The target was a DUF3747 domain-containing protein from Cyanobacteriota.

Target sequence: MKTFFKRSIAALTTLGLLTLSSIIPAKANLFNQKEVEQSRYVAIAIRRDFGPQLLILEQKTDTRQCWSESGDRPTLVDPLLLNFDFTGICGRATDSNGYSIRMANTDLALDYALSLQESGGDIRLMGISRVDSNAPRLLIGRTYGLANGFTKIILEPGWRFAKRSYQGKELGHIYVTTDWMPTELESYNSQ

Starting minibinder sequence: MELDVKYLDEDGNEFIAKQKDGKLRIKYKDKIEEFDEPLSYKEAVKKAMLFLIDNDIDLVEKV

Here is the predicted structure of the unmutated complex.
């Protein structure tokens, strides 16, 4: 059973057959998420020769400001962390080892990739399925304009930052997360 | 204002980013990147951050 409708049965008719199905490994429920103050995070689109690149900065403490924002549509981000000893004060995540998508309490790092797409005077943060070209493409955020340098990605309604946790301990990994399932989000955005 | 900083990574290697007359030079291990055009302080910080990202450098201590 490769899809939920597979005669499962399937369910599904389901009763039983199969089952197959069944058989996709459970996504990792080893990790949980910890809710965080949203103003302590900024997602940034960096324009590069190979395309836009995602950077997420974290304000871990209030000791020194880790970045500043200016302008609108787009909002520019000026990183400040190299001008002082930022260790323990500022964090950054630059690739999938440091950030991933989590939806409806399910870690989707293996199923969906975070991707930036520059189109029509905007840079959009998208979730793109790694495994199913027919899966919904997720609009997660936008810059609302283009500029040279670092531009702020504004998360779409329902999306937020969270931290990975394990047995109650906060880890450094950052989730971009929502409570919606991918199909629910697709229905909402089509309204 | 000009960027002039030195940091250490986990292994004690130095990361150095310094502007002189606006021209930024970055050094880490045997890697050197120089920018011939004068940069503003903000642009120099961004270039230094990109260098850290491109080389997967984690800084742990400012010197």
């Amino acid at each position: 059973m490769k899809t939920f409708f597979k005669r499962s049965i399937a369910a599904l008719t389901t009763l039983g057959l199969l089952t197959l199905s069944s058989i996709i490994p459970a996504k990792a429920n080893l990790f949980n998420q910890k809710e965080v103050e949203q103003s302590r995070y900024v997602a940034i689109a960096i324009r590069r020769d190979f395309g836009p690149q995602l950077l997420i900065l974290e304000q871990k403490t209030d000791t020194r400001q880790c970045w500043s924002e200016s302008g609108d549509r787009p909002t520019l981000v000026d990183p400040l962390l190299l001008n002082f000893d930022f260790t323990g004060i500022c964090g950054r995540a630059t690739d999938s080892n440091g950030y991933s998508i989590r939806m409806a309490n399910t870690d989707l790092a293996l199923d969906y990739a975070l991707s930036l797409q520059e189109s029509g005077g905007d840079i959009r943060l998208m979730g793109i399925s790694r495994v199913d070209s027919n899966a919904p493409r997720l609009l997660i955020g936008r810059t609302y304009g283009l500029a040279n340098g670092f531009t702020k990605i504004i998360l779409e309604p329902g999306w937020r930052f969270a931290k990975r946790s394990y047995q109650g301990k906060e880890l450094g990994h950052i989730y971009v997360t929502t409570d919606w399932m991918p199909t629910e989000l697709e229905s909402y955005n089509s309204q | 204002m000009e960027l002039d900083v030195k940091y250490l990574d986990e292994d004690g290697n130095e990361f150095i980013a310094k502007q002189k007359d606006g021209k930024l030079r970055i050094k880490y291990k045997d890697k050197i990147e120089e920018f011939d055009e004068p940069l503003s302080y903000k642009e120099a910080v961004k270039k230094a951050m990109l260098f850290l990202i491109d080389n997967d450098i984690d800084l742990v201590e400012k010197v």

All structures and binding effects described here were computed, and none should be taken as an experimental measurement.

The first variant carried M1->L, in a binder loop where the methionine had no lasting contact with the target. The prediction was that this mutation would severely compromise binding. The variant could not be placed on the target with confidence, which the contacts did not explain. The starting sequence remained the working design.

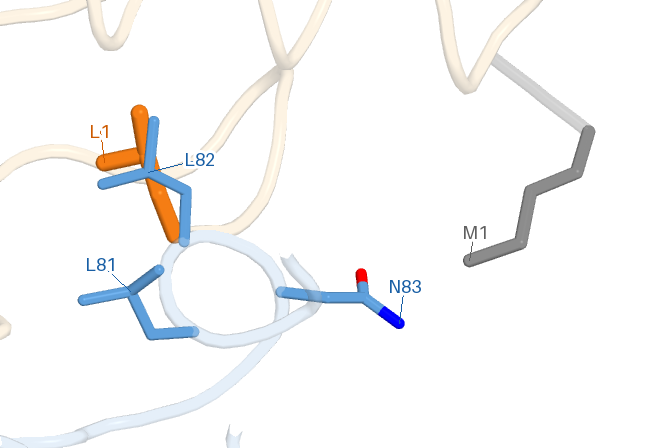
M1->L is laid onto the earlier design's pose near target L81, L82 and N83, with the old side chain gray, the new one orange and target residues blue. Throughout, dashed lines are the polar contacts of just the one model drawn; some don't hold up in repeat predictions, and the text doesn't count them.

M49->A shortened a side chain on the binder's first helix that lay against target P79, L81 and L82. For this variant, predicted affinity declined steeply, and methionine stayed. Alanine reached only target L81, and the binder shifted. Its I53 and D58 found new partners, but its Y7 and Y41 lost their hydrogen bonds to the target's F84 backbone and N83, respectively. Nonpolar bulk here probably helped seat the whole helix.

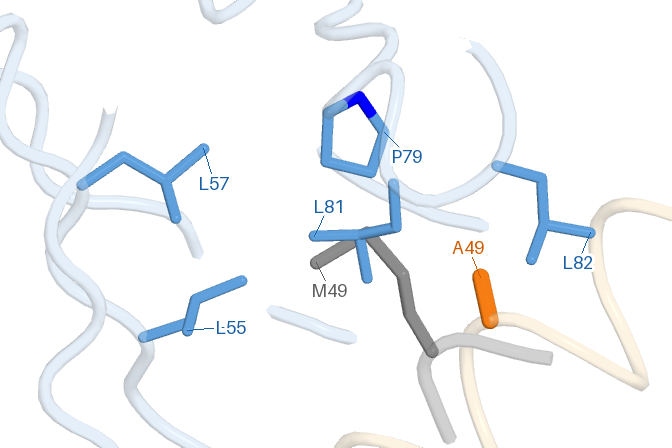
M49->A is shown with target L55, L57, P79, L81 and L82.

One turn along the helix, I53->F replaced an isoleucine that rested on target L55 and T94. According to the prediction, this made the binder worse at holding the target, and it was dropped. The ring kept target T94 but exchanged L55 for I46 and Q53, while binder Y7 lost its hydrogen bond to the backbone of target L82 and binder V45 came off that leucine. The larger side chain may have nudged the binder out of register.

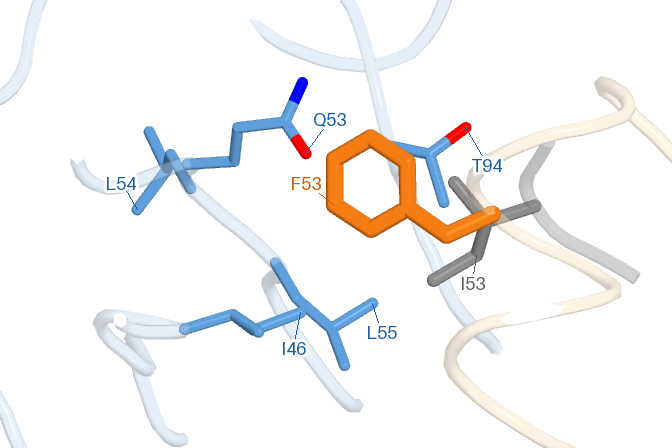
I53->F is shown among target I46, Q53, L55 and T94.

K62->R changed a lysine on the binder's fifth strand that lay along target F84 and D85. With this mutation applied, binding was expected to go down, so lysine was retained. Arginine kept the same charge and the same neighbors, leaving no evident cause for the decline.

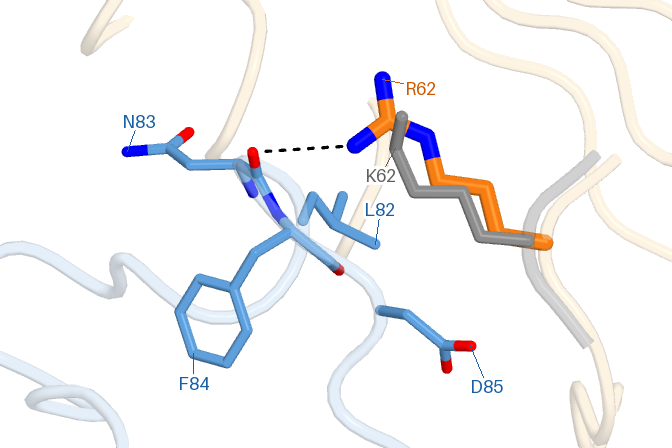
K62->R is shown beside target F84 and D85.

D54->S removed a carboxylate on the binder's first helix that formed a salt bridge with target R48. Predicted engagement of the target waned sharply, and the variant was set aside. No reliable binding mode emerged. Serine is short and neutral, so the result suggested that the charge pair was an important anchor.

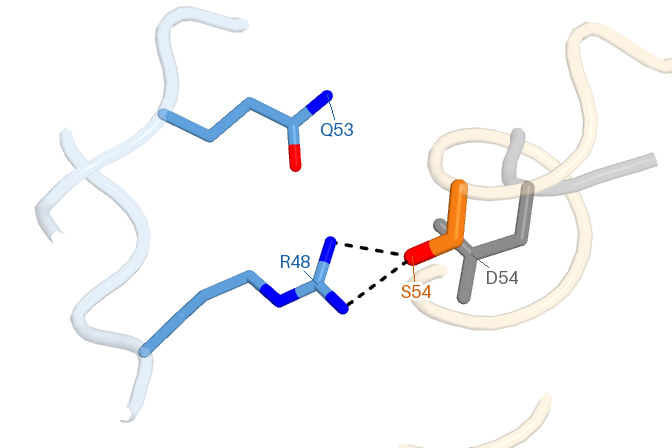
D54->S is shown with target R48 and Q53.

V45->R put a long, positive side chain on the same helix, where valine had touched target L82. The computed verdict was beneficial, and this became the working design. Arginine still lay against target L82, and added a salt bridge to D78, a hydrogen bond to the P79 backbone, and both packing and a hydrogen bond with N83. Binder K42 and K46 gave up their bridges to target D78, while binder Y7 gained target T87 and lost its bond to the L82 backbone. The trade probably paid because arginine could pack with its stem while its tip reached polar groups unavailable to valine.

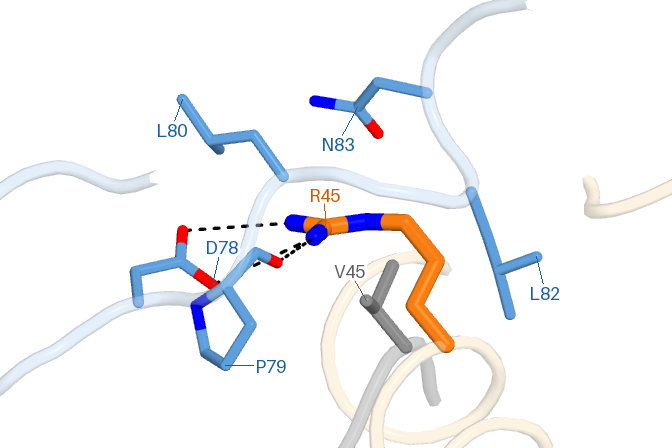
V45->R is shown with target D78, P79, L80, L82 and N83.

On that background, A48->W enlarged a binder helix residue that only grazed target L82. Binding would probably be badly compromised by this change, the prediction indicated, and alanine stayed. The variant had no dependable placement on the target. There may have been no room for an indole ring, either at the interface or within the binder's own fold.

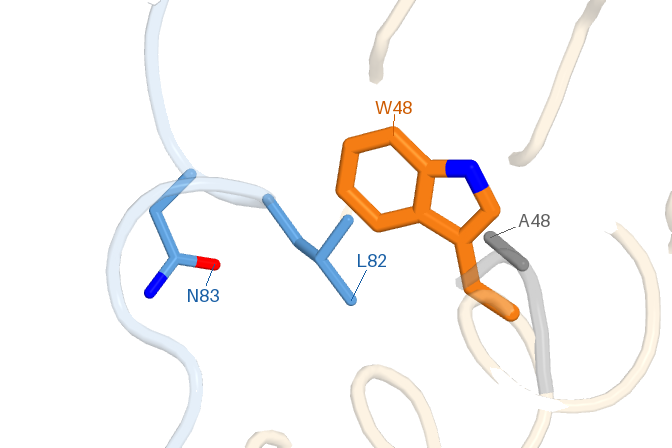
A48->W is shown near target L82 and N83.

D21->N neutralized a binder loop residue that made no persistent contact with the target. For this variant, predicted affinity held about steady, and the working design was left alone. Asparagine also stayed clear of the target, so the charge here probably mattered little.

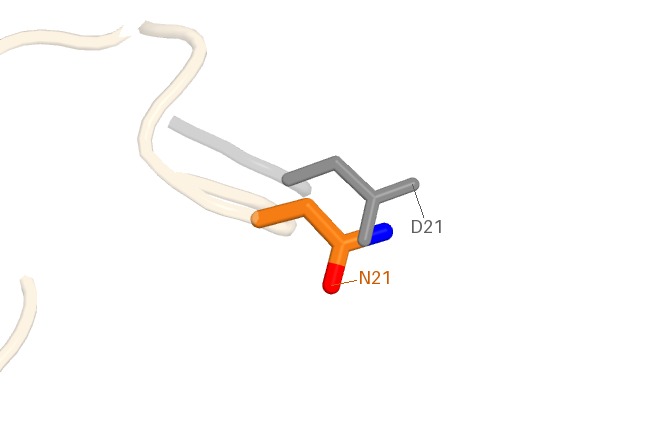
D21->N is shown with no target residue near enough to draw.

K42->H replaced a lysine on the binder's first helix that still leaned on target D78. According to the prediction, the binder was hardly better or worse at holding the target, and the mutation was not adopted. Histidine only brushed target D78, and binder M49 picked up target F150. With binder R45 already pairing with that aspartate, the lysine was apparently dispensable.

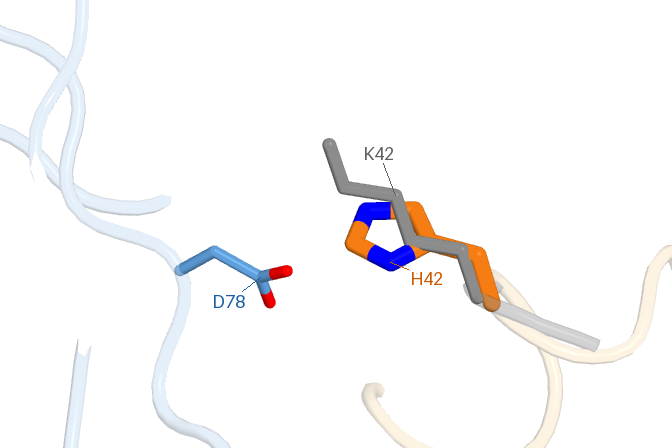
K42->H is shown next to target D78.

D54->Q put an amide in place of the binder carboxylate that paired with target R48. Once it was applied, modelled binding went down a long way, so aspartate stayed. Glutamine lay against target R48 but could form no salt bridge. Taken with the serine result, this suggested that the site needed a negative charge and that polarity alone would not do.

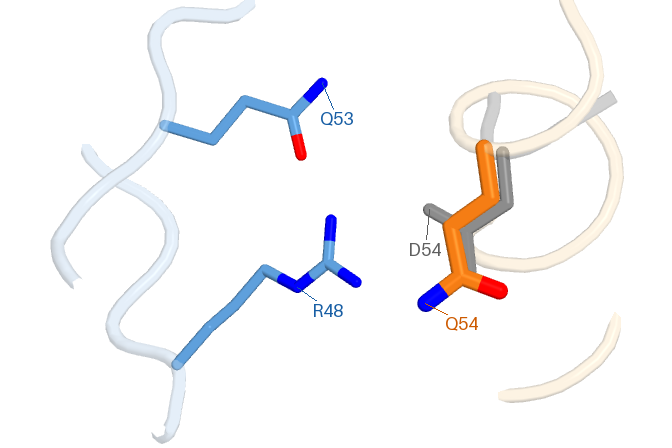
D54->Q is shown with target R48 and Q53.

M49->I introduced a branched side chain where the binder's methionine, in the working design, touched target L81 and R92. Predicted engagement intensified, and the mutation joined V45->R in the working design. Isoleucine covered target P79, L81 and L82, while binder F15 gained target L82 and binder R45 gained target L81. A compact, less flexible hydrocarbon probably fitted this nonpolar patch more snugly and let its neighbors close in.

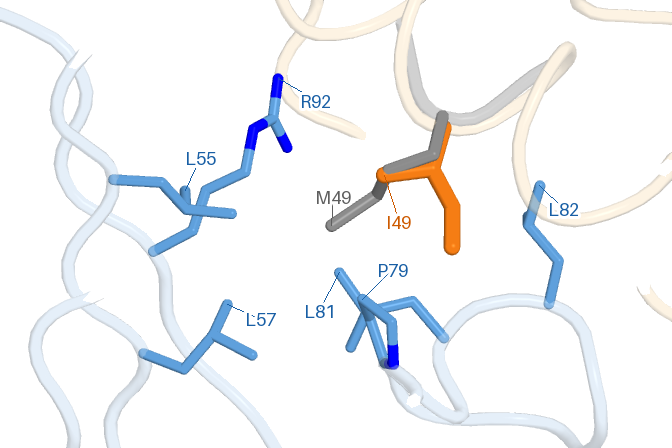
M49->I is shown among target P79, L81, L82 and R92.

K46->E reversed the charge of a binder helix residue that rested on target F150. The predicted verdict was strongly detrimental, and lysine was kept. Glutamate still touched target F150, but the newly gained contacts of binder F15 and R45 disappeared. A likely cause was repulsion from nearby target D78, with which this lysine had paired in the starting design.

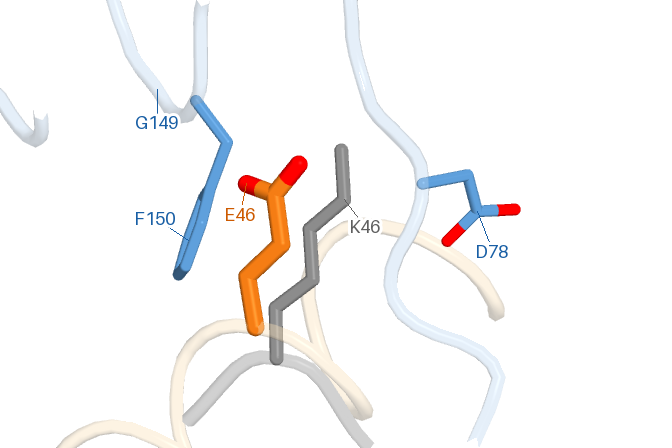
K46->E is shown with target D78, G149 and F150.

R45->V restored the binder's original valine, removing the arginine that bridged to target D78, bonded to the P79 backbone and lay along L80 through N83. The reversion was predicted to compromise binding, and it was not kept. Valine only skimmed that target loop. Binder K46 recovered its bridge to target D78, but binder F15 and L52 both left target L82. Arginine's advantage therefore seemed to hold with isoleucine at position 49 as well.

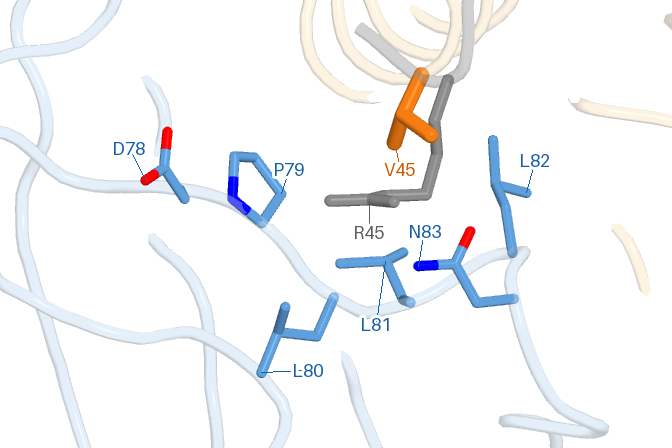
R45->V is shown along target D78 through N83.

I49->A trimmed the binder side chain that covered target P79, L81 and L82. For this variant, computed affinity declined markedly, and isoleucine stayed. Alanine again touched only target L81. Binder A48 and I53 gained contacts with that loop and Y7 regained a backbone hydrogen bond, but Y7 left target F86 and T87, and binder Y41 lost its bond to target N83. Both alanine variants thus pointed to a space that needed filling.

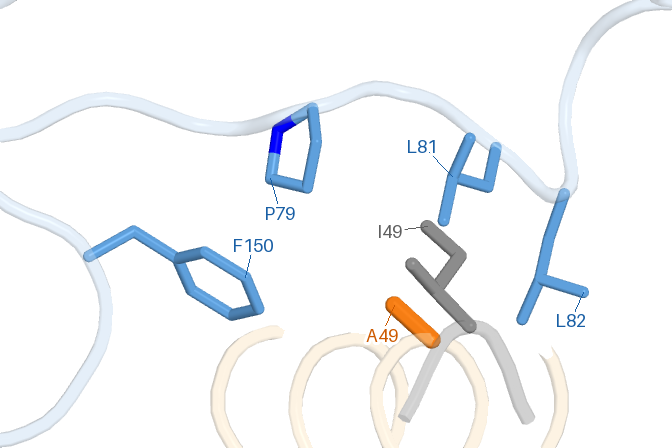
I49->A is shown with target P79, L81, L82 and F150.

D54->E kept the binder charge that paired with target R48 but lengthened the side chain by a methylene. According to the prediction, the binder became worse at holding the target, and aspartate was retained. Glutamate preserved the bridge and lay against target R48, and binder D56 gained a hydrogen bond to target T94. The setback was smaller than those of the neutral replacements in earlier backgrounds, so charge probably came first, with the shorter aspartate offering better geometry.

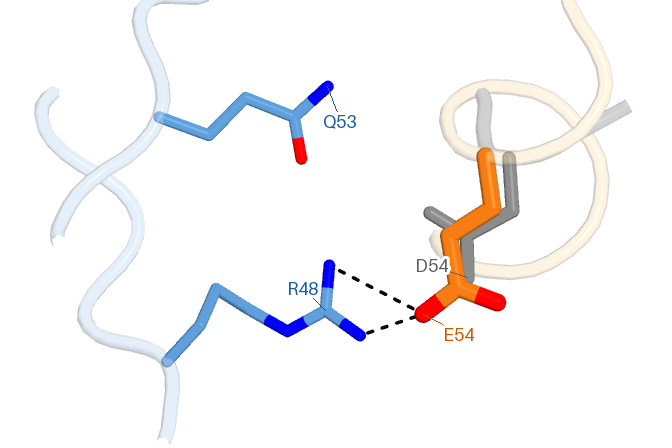
D54->E is shown with target R48 and Q53.

R45->K exchanged one positive residue for another where the binder's arginine spanned target D78 through N83. With lysine there, binding was predicted to go down greatly, so arginine stayed. Lysine kept the bridge to target D78 and the bond to the P79 backbone, and bonded to N83, but no longer lay along L80, L81 and L82. Binder F15, I49 and L52 also lost contacts with that stretch. Charge alone was apparently insufficient, and arginine's longer side chain with its flat tip may have supported the surrounding packing. Why lysine fared worse than valine was unclear.

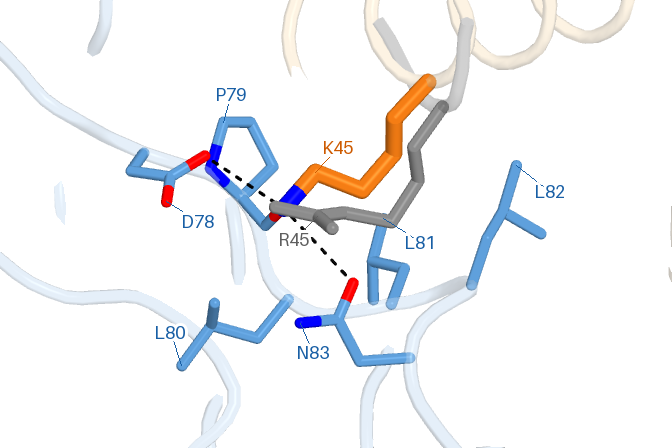
R45->K is shown along target D78 through N83.

L59->I moved the branch point of a binder loop residue that sat against target F86. Modelled engagement waned substantially, and leucine was kept. Isoleucine still met target F86, although binder F15 lost target L82. Branching nearer the backbone may have strained the loop, but the contacts hardly accounted for so large a drop.

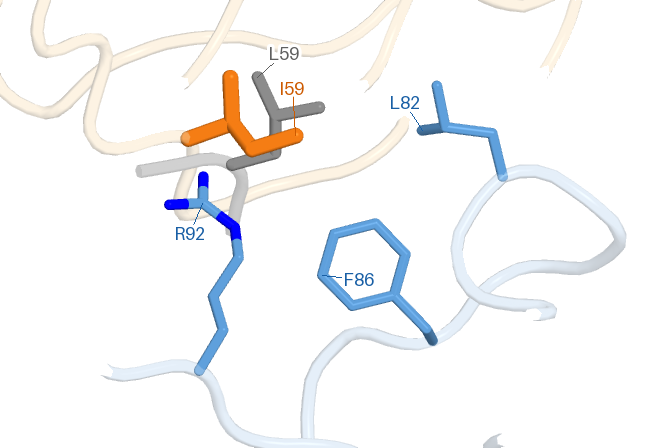
L59->I is shown with target L82, F86 and R92.

The best design overall carried V45->R and M49->I. Its interface was modelled with confidence, and it was predicted to bind far better than the starting design.

Final sequence: MELDVKYLDEDGNEFIAKQKDGKLRIKYKDKIEEFDEPLSYKEARKKAILFLIDNDIDLVEKV

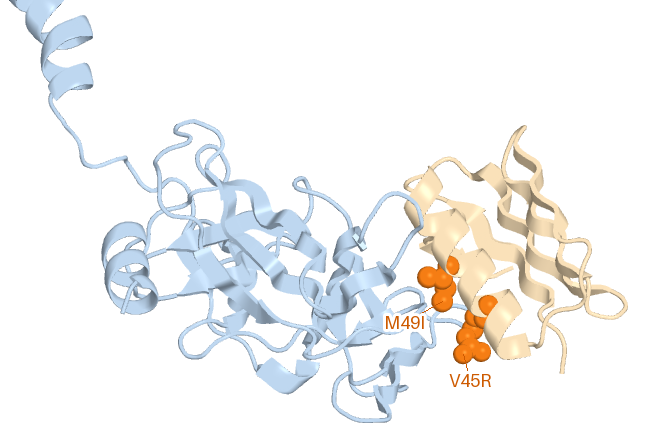
The final complex is shown with the target pale blue, the binder pale orange and the side chains from V45->R and M49->I as orange spheres.

Taken together, the predictions favored a binder whose first helix packed closely against the target's stretch from D78 to N83. At binder position 45 they favored arginine, which combined a salt bridge, a backbone hydrogen bond and packing along the target's leucines. Position 49 needed nonpolar bulk over target P79, L81 and L82, with isoleucine ahead of methionine. Position 54 needed a negative charge opposite target R48, preferably aspartate. Around these, the favored binder residues were isoleucine at 53 against target L55 and T94, lysine at 46 on target F150, leucine at 59 on target F86, and lysine at 62 beside target D85. Binder Y7 and Y41 supplied hydrogen bonds to the target loop, and binder F15 and L52 flanked target L82, though none of these was varied.

The predictions argued against alanine at binder position 49, a neutral residue at 54, an acid at 46, and large aromatic rings at 48 or 53. They also gave reason to distrust conservative swaps at 45, 54, 59 and 62, where the target seemed to care about the length and shape of a side chain as well as its chemical class.